Client: The target is 6-carboxy-5,6,7,8-tetrahydropterin synthase, a bacterial enzyme. The site is a helical surface with a neighbouring loop.

Target sequence: MENTMYELMVRSNFAAAHQLREIGGSCEQLHGHTWKVEVFLQGEELEEKGILMDFRKVRSIVKKRIDKLDHHYLNDVLEGMNPTTENLARYLFEKLQESICSEGAKLSKIRVWESDDACVSYEKPYLVSGISYLEKKKKKKKA

Starting nanobody: EVQLVESGGGVVQPGGSLRLSCVASRITFRLVWMAWYRQTPGNQRDWLATIDSGRNTLYADSVKGRFTVSRDNAKNTVYLQMNSLRPEDTALYYCRDLIHEYWGQGTLVTVSS

The predicted pose of the binder on its target:
């Protein structure tokens, strides 16, 4: 009854400046980061070639989106959004979700590092048939 | 097709107030970020305010303290409450799905004596 999952991850980075609004202090001044982005796909079934999705195809899709941010002022690229790490992670999730098309793999998480030791993840977990079963199993234990 | 329909524009005196509405259809409204823009003839559309899916708000400096954005997810509607209106607020006002980049058709606000 338990389903197994494959998880694919590709990593990319970019350099960009941003200026945070309404947070106060030094964060409201212009400053730059080397941003690291981790893109996670999940799926239960492999394609005929035994892969979840071609790494090169995933990297190409991710690069296309990341290139729009690289060496730019994020406040201009993300107009109308305070370009926090949280909002950047969600923005990337929604945009990459539009671009990633696969029968067996779905975008599950975006993780964005603003420094070597601080990151934010935005996720919509892959819904599998086993999730429903585990929830029902938990309810039966309470009975 | 996604549709965003603005309403509530009109003629108002300086110092007056108006509330604009934008009704969305064919969209999962509770998940989208909604923004208001305005445009004067011959100029680009200017961003004014954003409300995200968690109801966090952000305002352009030119309208902060005078304009308030809000949303009613049950009605698929975002609002812009405009107070202390000035003649320079005269413009065509648009709502936008900021993530998926859909626009409404606009509603005209005229502030004049």
């Amino acid at each position: 009854m338990e389903n197994t999952m494959y998880e694919l991850m590709v990593r990319s980075n970019f350099a960009a400046a941003h200026q945070l609004r309404e947070i106060g202090g030094s964060c409201e001044q212009l400053h730059g980061h080397t941003w690291k982005v981790e893109v996670f796909l999940q799926g239960e079934e492999l394609e005929e070639k035994g892969i979840l999705m071609d790494f090169r195809k995933v990297r190409s899709i991710v690069k296309k989106r990341i290139d729009k941010l690289d060496h730019h002022y994020l406040n201009d690229v993300l107009e109308g959004m305070n370009p926090t790490t949280e909002n950047l992670a969600r923005y990337l999730f929604e945009k990459l979700q539009e671009s990633i098309c696969s029968e067996g793999a779905k975008l599950s998480k975006i993780r964005v590092w603003e420094s070597d030791d601080a990151c934010v993840s935005y996720e919509k977990p892959y819904l599998v048939s086993g999730i429903s079963y585990l929830e029902k199993k938990k309810k039966k234990k309470k009975a | 097709e996604v549709q965003l329909v603005e309403s509530g524009g009109g003629v108002v005196q300086p110092g007056g107030s108006l509330r604009l509405s934008c009704v969305a259809s064919r969209i999962t409204f509770r998940l989208v970020w909604m923004a208001w823009y305005r445009q004067t003839p011959g100029n680009q559309r200017d961003w004014l305010a954003t409300i995200d899916s968690g109801r966090n708000t952000l305002y352009a400096d030119s309208v902060k303290g005078r304009f308030t954005v809000s949303r009613d997810n049950a009605k698929n509607t975002v609002y812009l409450q405009m107070n202390s209106l000035r003649p320079e607020d005269t413009a065509l006002y648009y709502c936008r799905d900021l993530i998926h980049e859909y626009w409404g058709q606009g509603t005209l606000v005229t502030v004049s004596s």

Consultant: All structures and outcomes here are computed, not measured. Numbering is sequential along each chain. Each step edits the reference, the best binder so far. Initially that is the starting nanobody, which has no reliable pose and so no contacts to describe.

Client: Does H100D, in CDR3, tighten its hold?

Consultant: Seemingly not; the predicted grip loosens. No dependable pose emerges to explain why.

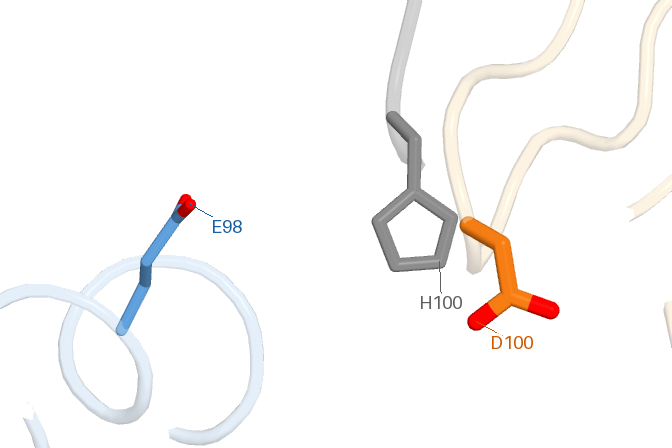
H100D and target Glu98, with the old side chain gray, the new orange and the target blue. Throughout, dashed lines are the polar contacts of just the one model drawn; a bond that most other predictions lack is treated as absent in the text.

Client: After L31E+W33Q+S53Y+L58R, across CDR1 and CDR2, how well does it bind?

Consultant: Less well, the prediction says. Its placement remains uncertain.

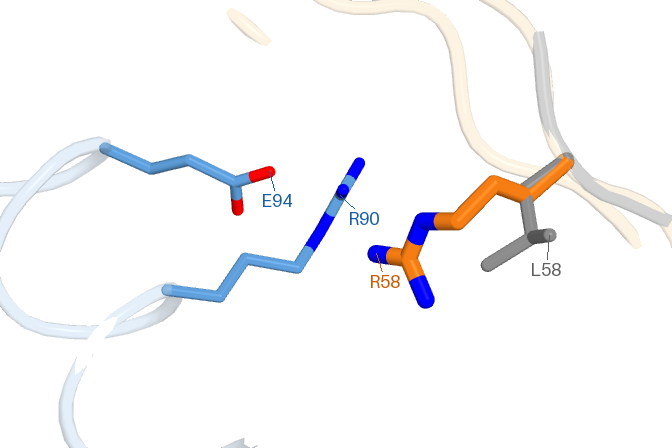
L58R with target Arg90 and Glu94, the old binder overlaid on the new pose.

Client: Would G54Y+R55L+H100L+E101D, in CDR2 and CDR3, make binding worse or better?

Consultant: Neither, as modelled, so the reference stays. Binder Asp101 forms a salt bridge with target Lys95, but the other new residues make no lasting contact.

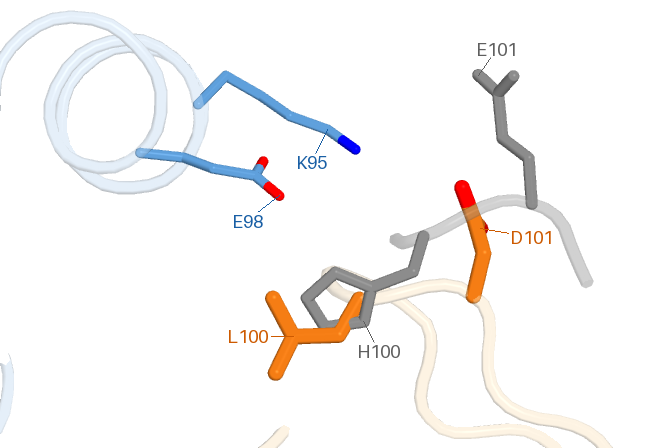
H100L+E101D with target Lys95 and Glu98.

Client: What happens to affinity with L58F+L98V+I99Y+E101F, in those same loops?

Consultant: Predicted affinity falls. The added aromatic rings bring no settled pose.

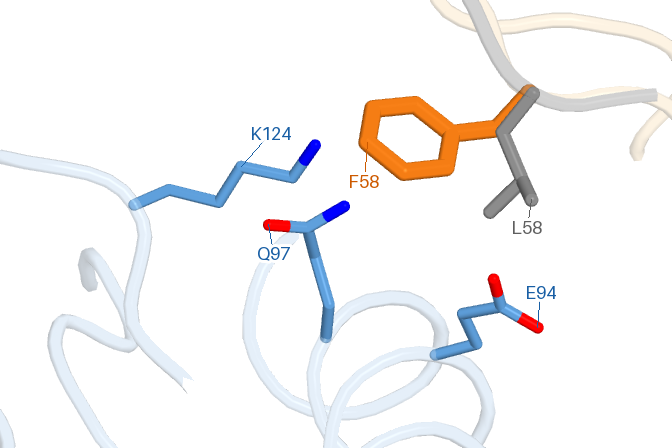
L58F with target Glu94, Gln97 and Lys124, the old binder overlaid on the new pose.

Client: Would T50L+L58T+Y59N, in CDR2, improve on the reference?

Consultant: No, a predicted setback, with no trustworthy interface to interpret.

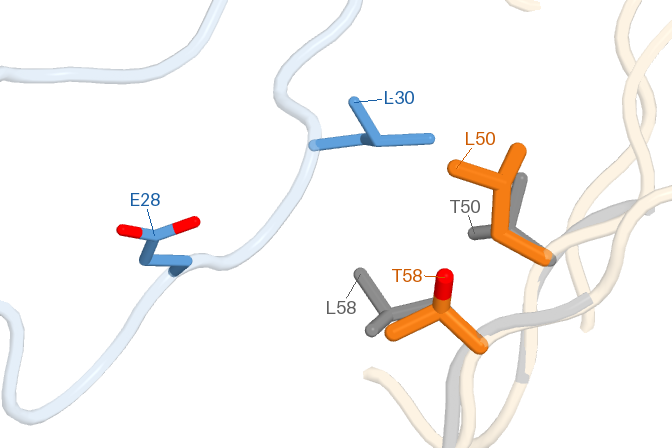
T50L+L58T with target Glu28 and Leu30, the old binder overlaid on the new pose.

Client: Does T28I+L98W+H100D, in CDR1 and CDR3, hold on more tightly?

Consultant: By prediction, yes, and it becomes the reference. Binder Trp98 rests against target Leu78, Glu79, Gly80, Met81 and Tyr91, and hydrogen-bonds to the Glu79 backbone. Binder Ile28 has no stable contact, and Asp100 sits near the like-charged target Glu98. Tryptophan's broad ring and NH donor plausibly suit this loop, though the step doesn't isolate that edit.

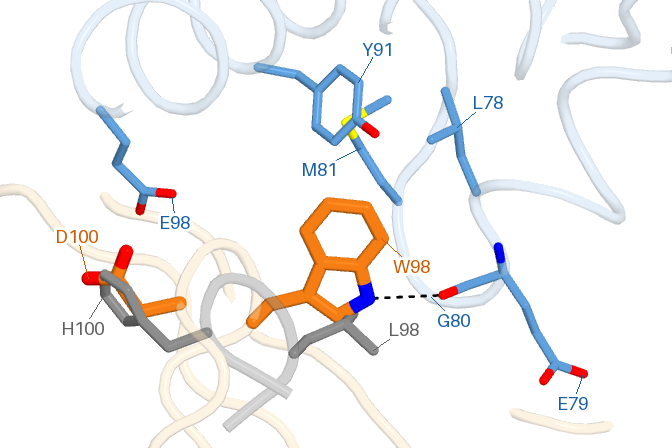
L98W+H100D with target Leu78 through Met81, Tyr91 and Glu98.

Client: Binder Leu31 and Ile99 make backbone hydrogen bonds to target Arg90 and Lys95 respectively, and Ile99 also meets target Glu94. Binder Trp98 covers the loop, while Tyr59 has no regular partner. How is binding after L31S+Y59L+W98F+I99T?

Consultant: It is predicted to be far weaker, and the pose becomes uncertain. Phenylalanine lacks tryptophan's ring NH, which may contribute.

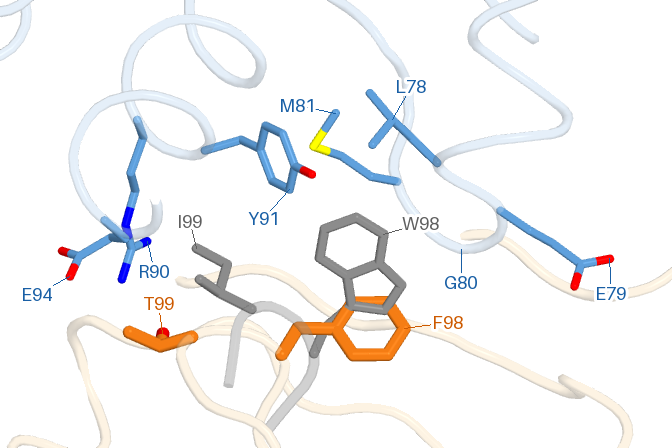
W98F+I99T overlaid on the earlier pose, with target Glu79, Tyr91 and Glu94.

Client: R30S+G54F+W98L+D100H replaces two unengaged residues, the loop-binding tryptophan and the aspartate near target Glu98. Worse or better?

Consultant: Far worse, as computed, with no clear placement. Any relief of charge repulsion is apparently outweighed, perhaps by losing the ring.

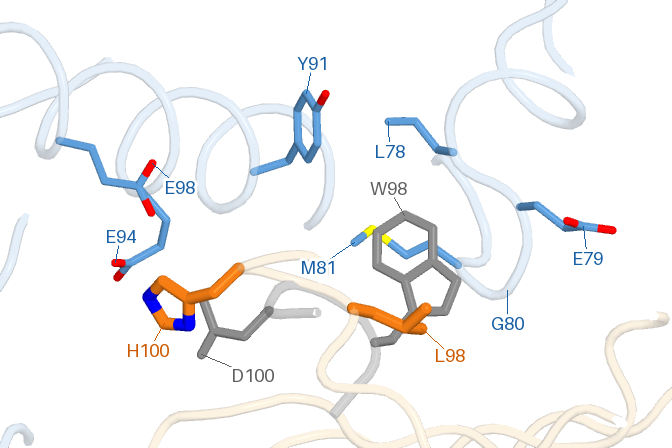
W98L+D100H with target Glu79, Met81, Tyr91 and Glu98.

Client: Binder Ser53 grazes target Arg90, and binder Leu58 lies against target Arg21, Gly80 and Met81. What does L31G+S53Y+L58Y+I99R, which also replaces both backbone-bonded residues, do to affinity?

Consultant: Expected affinity falls sharply. Without a credible pose, no single edit can be blamed.

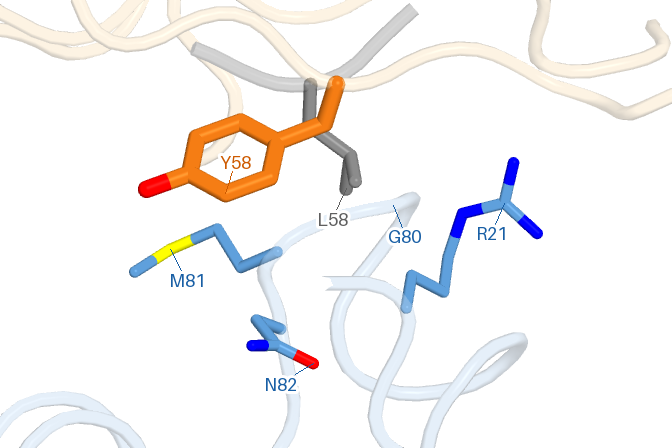
L58Y with target Arg21, Gly80, Met81 and Asn82.

Client: Would Y59N alone, replacing that unengaged tyrosine, be an improvement?

Consultant: No, a lateral change in predicted binding, so it isn't kept. Binder Asn59 finds no steady partner either, although the pose shifts and binder Glu101 gains a salt bridge to target Lys95.

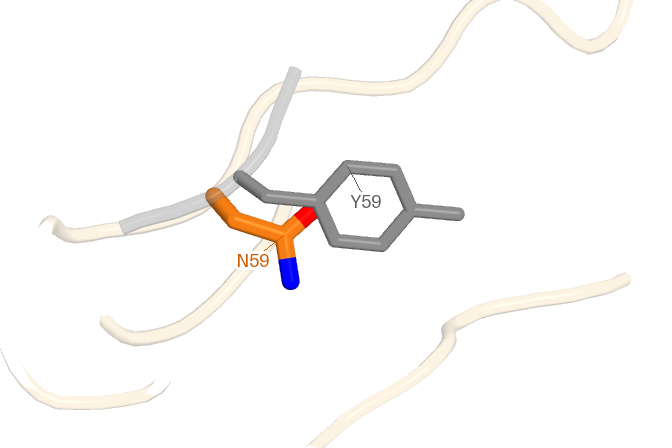
Y59N, with no target residue close enough to draw.

Client: Binder Thr50 touches target Gly80 and hydrogen-bonds to its backbone. Does T50Y+W98N+I99Y, which also changes the CDR3 pair contacting loop and helix, tighten the grip?

Consultant: Seemingly not; the modelled grip loosens greatly, leaving no convincing pose. Tyrosine could crowd the close fit at target Gly80, but the edits can't be separated.

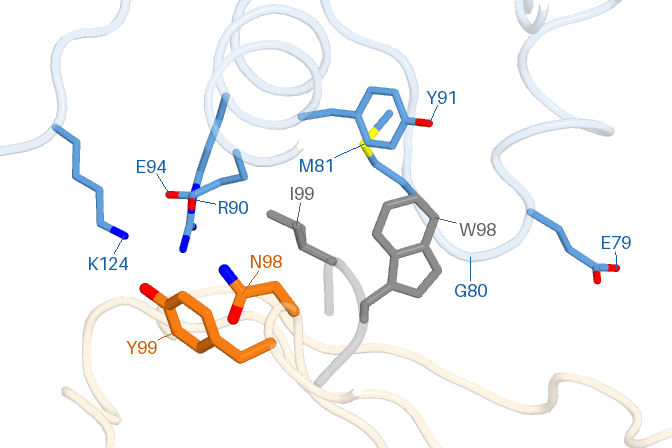
W98N+I99Y overlaid on the earlier pose, with target Glu79, Tyr91 and Glu94.

Client: L31S+L58G+W98L changes the residue backbone-bonded to target Arg90 and two that touch target Met81. How well does it bind?

Consultant: Far less well, by prediction, and its position is unresolved. Smaller side chains probably leave the target loop poorly covered.

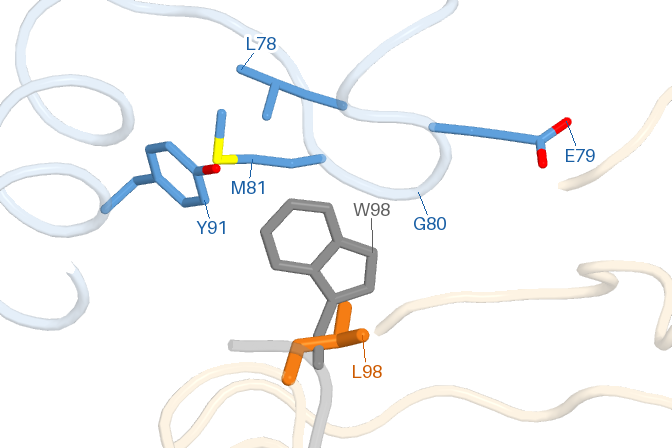
W98L overlaid on the earlier pose, with target Leu78 through Met81 and Tyr91.

Client: Binder Val32 only brushes target Arg90. Would L31N+V32T+L58V+Y59L, which also revisits that arginine's backbone partner, the leucine on the loop and the free tyrosine, be worse or better?

Consultant: Far worse in the prediction, with no firm pose. Keeping binder Trp98 is apparently not sufficient.

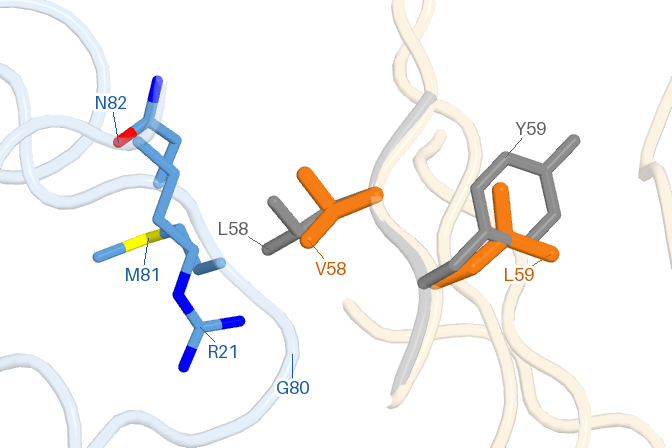
L58V+Y59L overlaid on the earlier pose, with target Arg21 and Gly80 through Asn82.

Client: What happens to affinity with W98N alone, removing the ring that lies against the target loop and Tyr91?

Consultant: Computed affinity drops steeply, and the pose is no longer reliable. This isolates binder position 98. Asparagine can donate a hydrogen bond too, so tryptophan's size and reach probably matter.

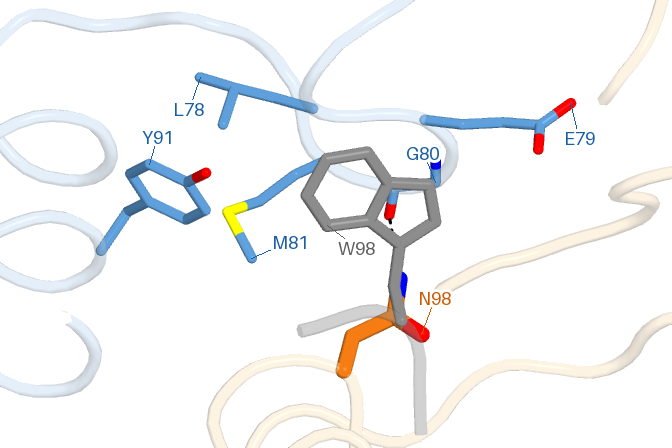
W98N with target Leu78 through Met81 and Tyr91.

Client: Would S53D, at the serine grazing target Arg90, improve on the reference?

Consultant: No, a large predicted setback, with no secure pose. An acid near arginine looks attractive, and the contacts don't explain the loss.

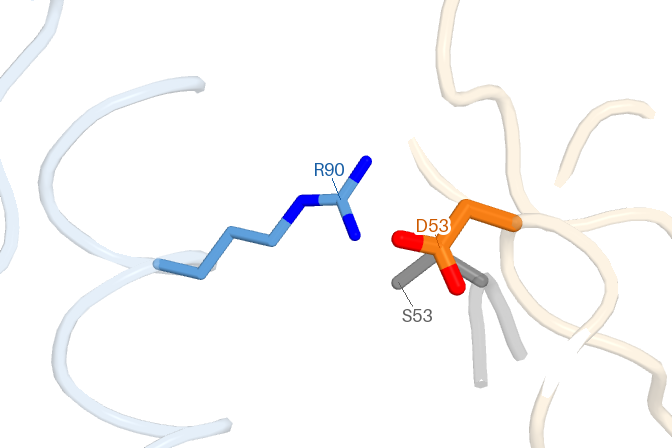
S53D with target Arg90.

Client: I28T+G54F+W98L changes two residues without stable contacts and the tryptophan on the loop. Does it hold more tightly?

Consultant: Seemingly not; the predicted hold is much looser and the placement doubtful. That fits the other tryptophan replacements, though the accompanying edits may contribute.

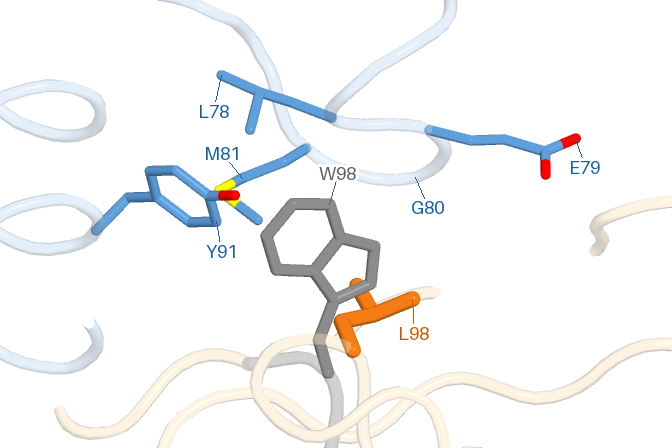
W98L with target Leu78 through Met81 and Tyr91.

Client: Binder Phe29, in CDR1, has no sustained target contact. How is binding after F29S?

Consultant: It is predicted to be far better, and this becomes the reference. Ser29 makes no lasting contact either, but the pose shifts. Binder Val32 now meets target Glu94, binder Trp33 and Ile99 reach target Tyr91, and binder Trp98 loses touch with target Gly80. The effect looks indirect: removing a bulky ring may let CDR1 settle against the helix.

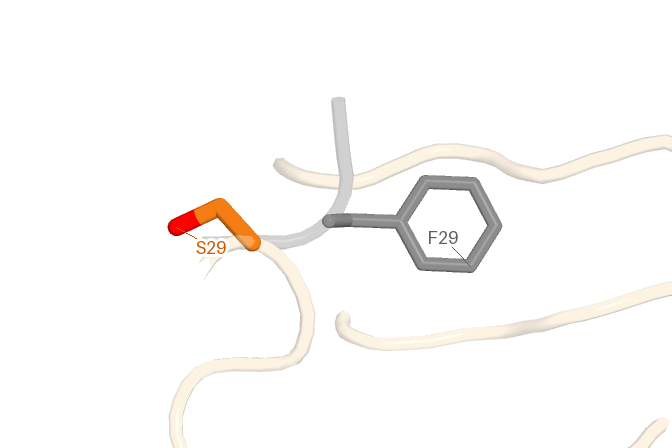
F29S, with no target residue close enough to draw.

Client: Now binder Val32 leans on target Arg90 and Glu94, and binder Ser53 hydrogen-bonds to that arginine. Binder Ile28 and Arg30 are unengaged. Would I28T+R30S+V32I+S53D be worse or better?

Consultant: Better, as modelled, and it becomes the reference. Binder Ile32 keeps the same partners with a larger side chain, Asp53 forms a salt bridge to target Arg90, and Trp98 regains target Gly80. Since S53D alone hurts the earlier reference, the bridge may depend on the shifted pose or the companion edits. None earns the credit alone.

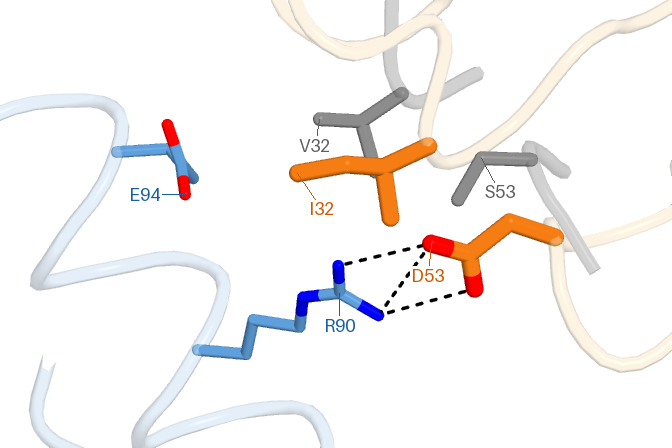
V32I+S53D with target Arg90 and Glu94.

Client: Which design is best overall?

Consultant: That one, carrying F29S+R30S+V32I+S53D+L98W+H100D, with position 28 back to threonine. It has a confidently modelled interface and is predicted to bind far better than the start.

Final sequence: EVQLVESGGGVVQPGGSLRLSCVASRITSSLIWMAWYRQTPGNQRDWLATIDDGRNTLYADSVKGRFTVSRDNAKNTVYLQMNSLRPEDTALYYCRDWIDEYWGQGTLVTVSS

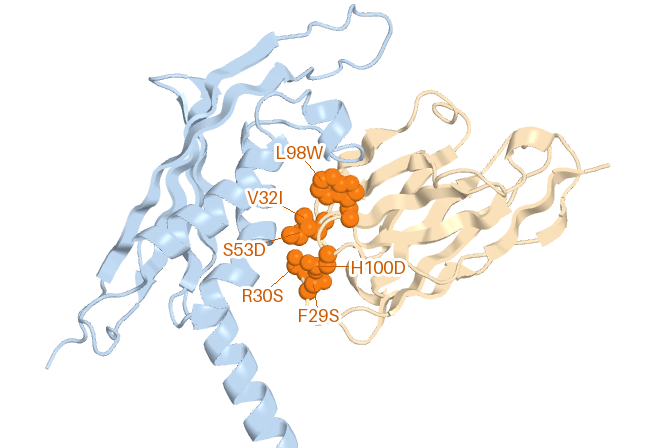
The final complex, target pale blue and binder pale orange, with side chains that differ from the start as orange spheres.

Client: What does this target want from a binder?

Consultant: The predictions favor covering both loop and helix. On the loop, they favor tryptophan at binder position 98, spanning target Leu78 through Met81 and Tyr91 while bonding to the Glu79 backbone. Around it, the binder's framework Trp47 covers target Glu79 and Gly80, its small, polar Thr50 bonds to the Gly80 backbone, and its Leu58 meets target Met81 and Asn82.

On the helix, they favor hydrophobic side chains: binder Ile32, Trp33 and Ile99 together cover target Arg90, Tyr91, Glu94 and Lys95. The binder's acidic Asp53 and Glu101 pair with target Arg90 and Lys95 respectively. Outside the contacts, serine is favored over phenylalanine at binder position 29.

The predictions argue against replacing Trp98 and, less firmly, against changing binder Leu31, Thr50, Leu58 or Ile99, whose edits come only in combinations. They also caution against assuming that a charge pair helps on its own, since its value appears to depend on the surrounding fit.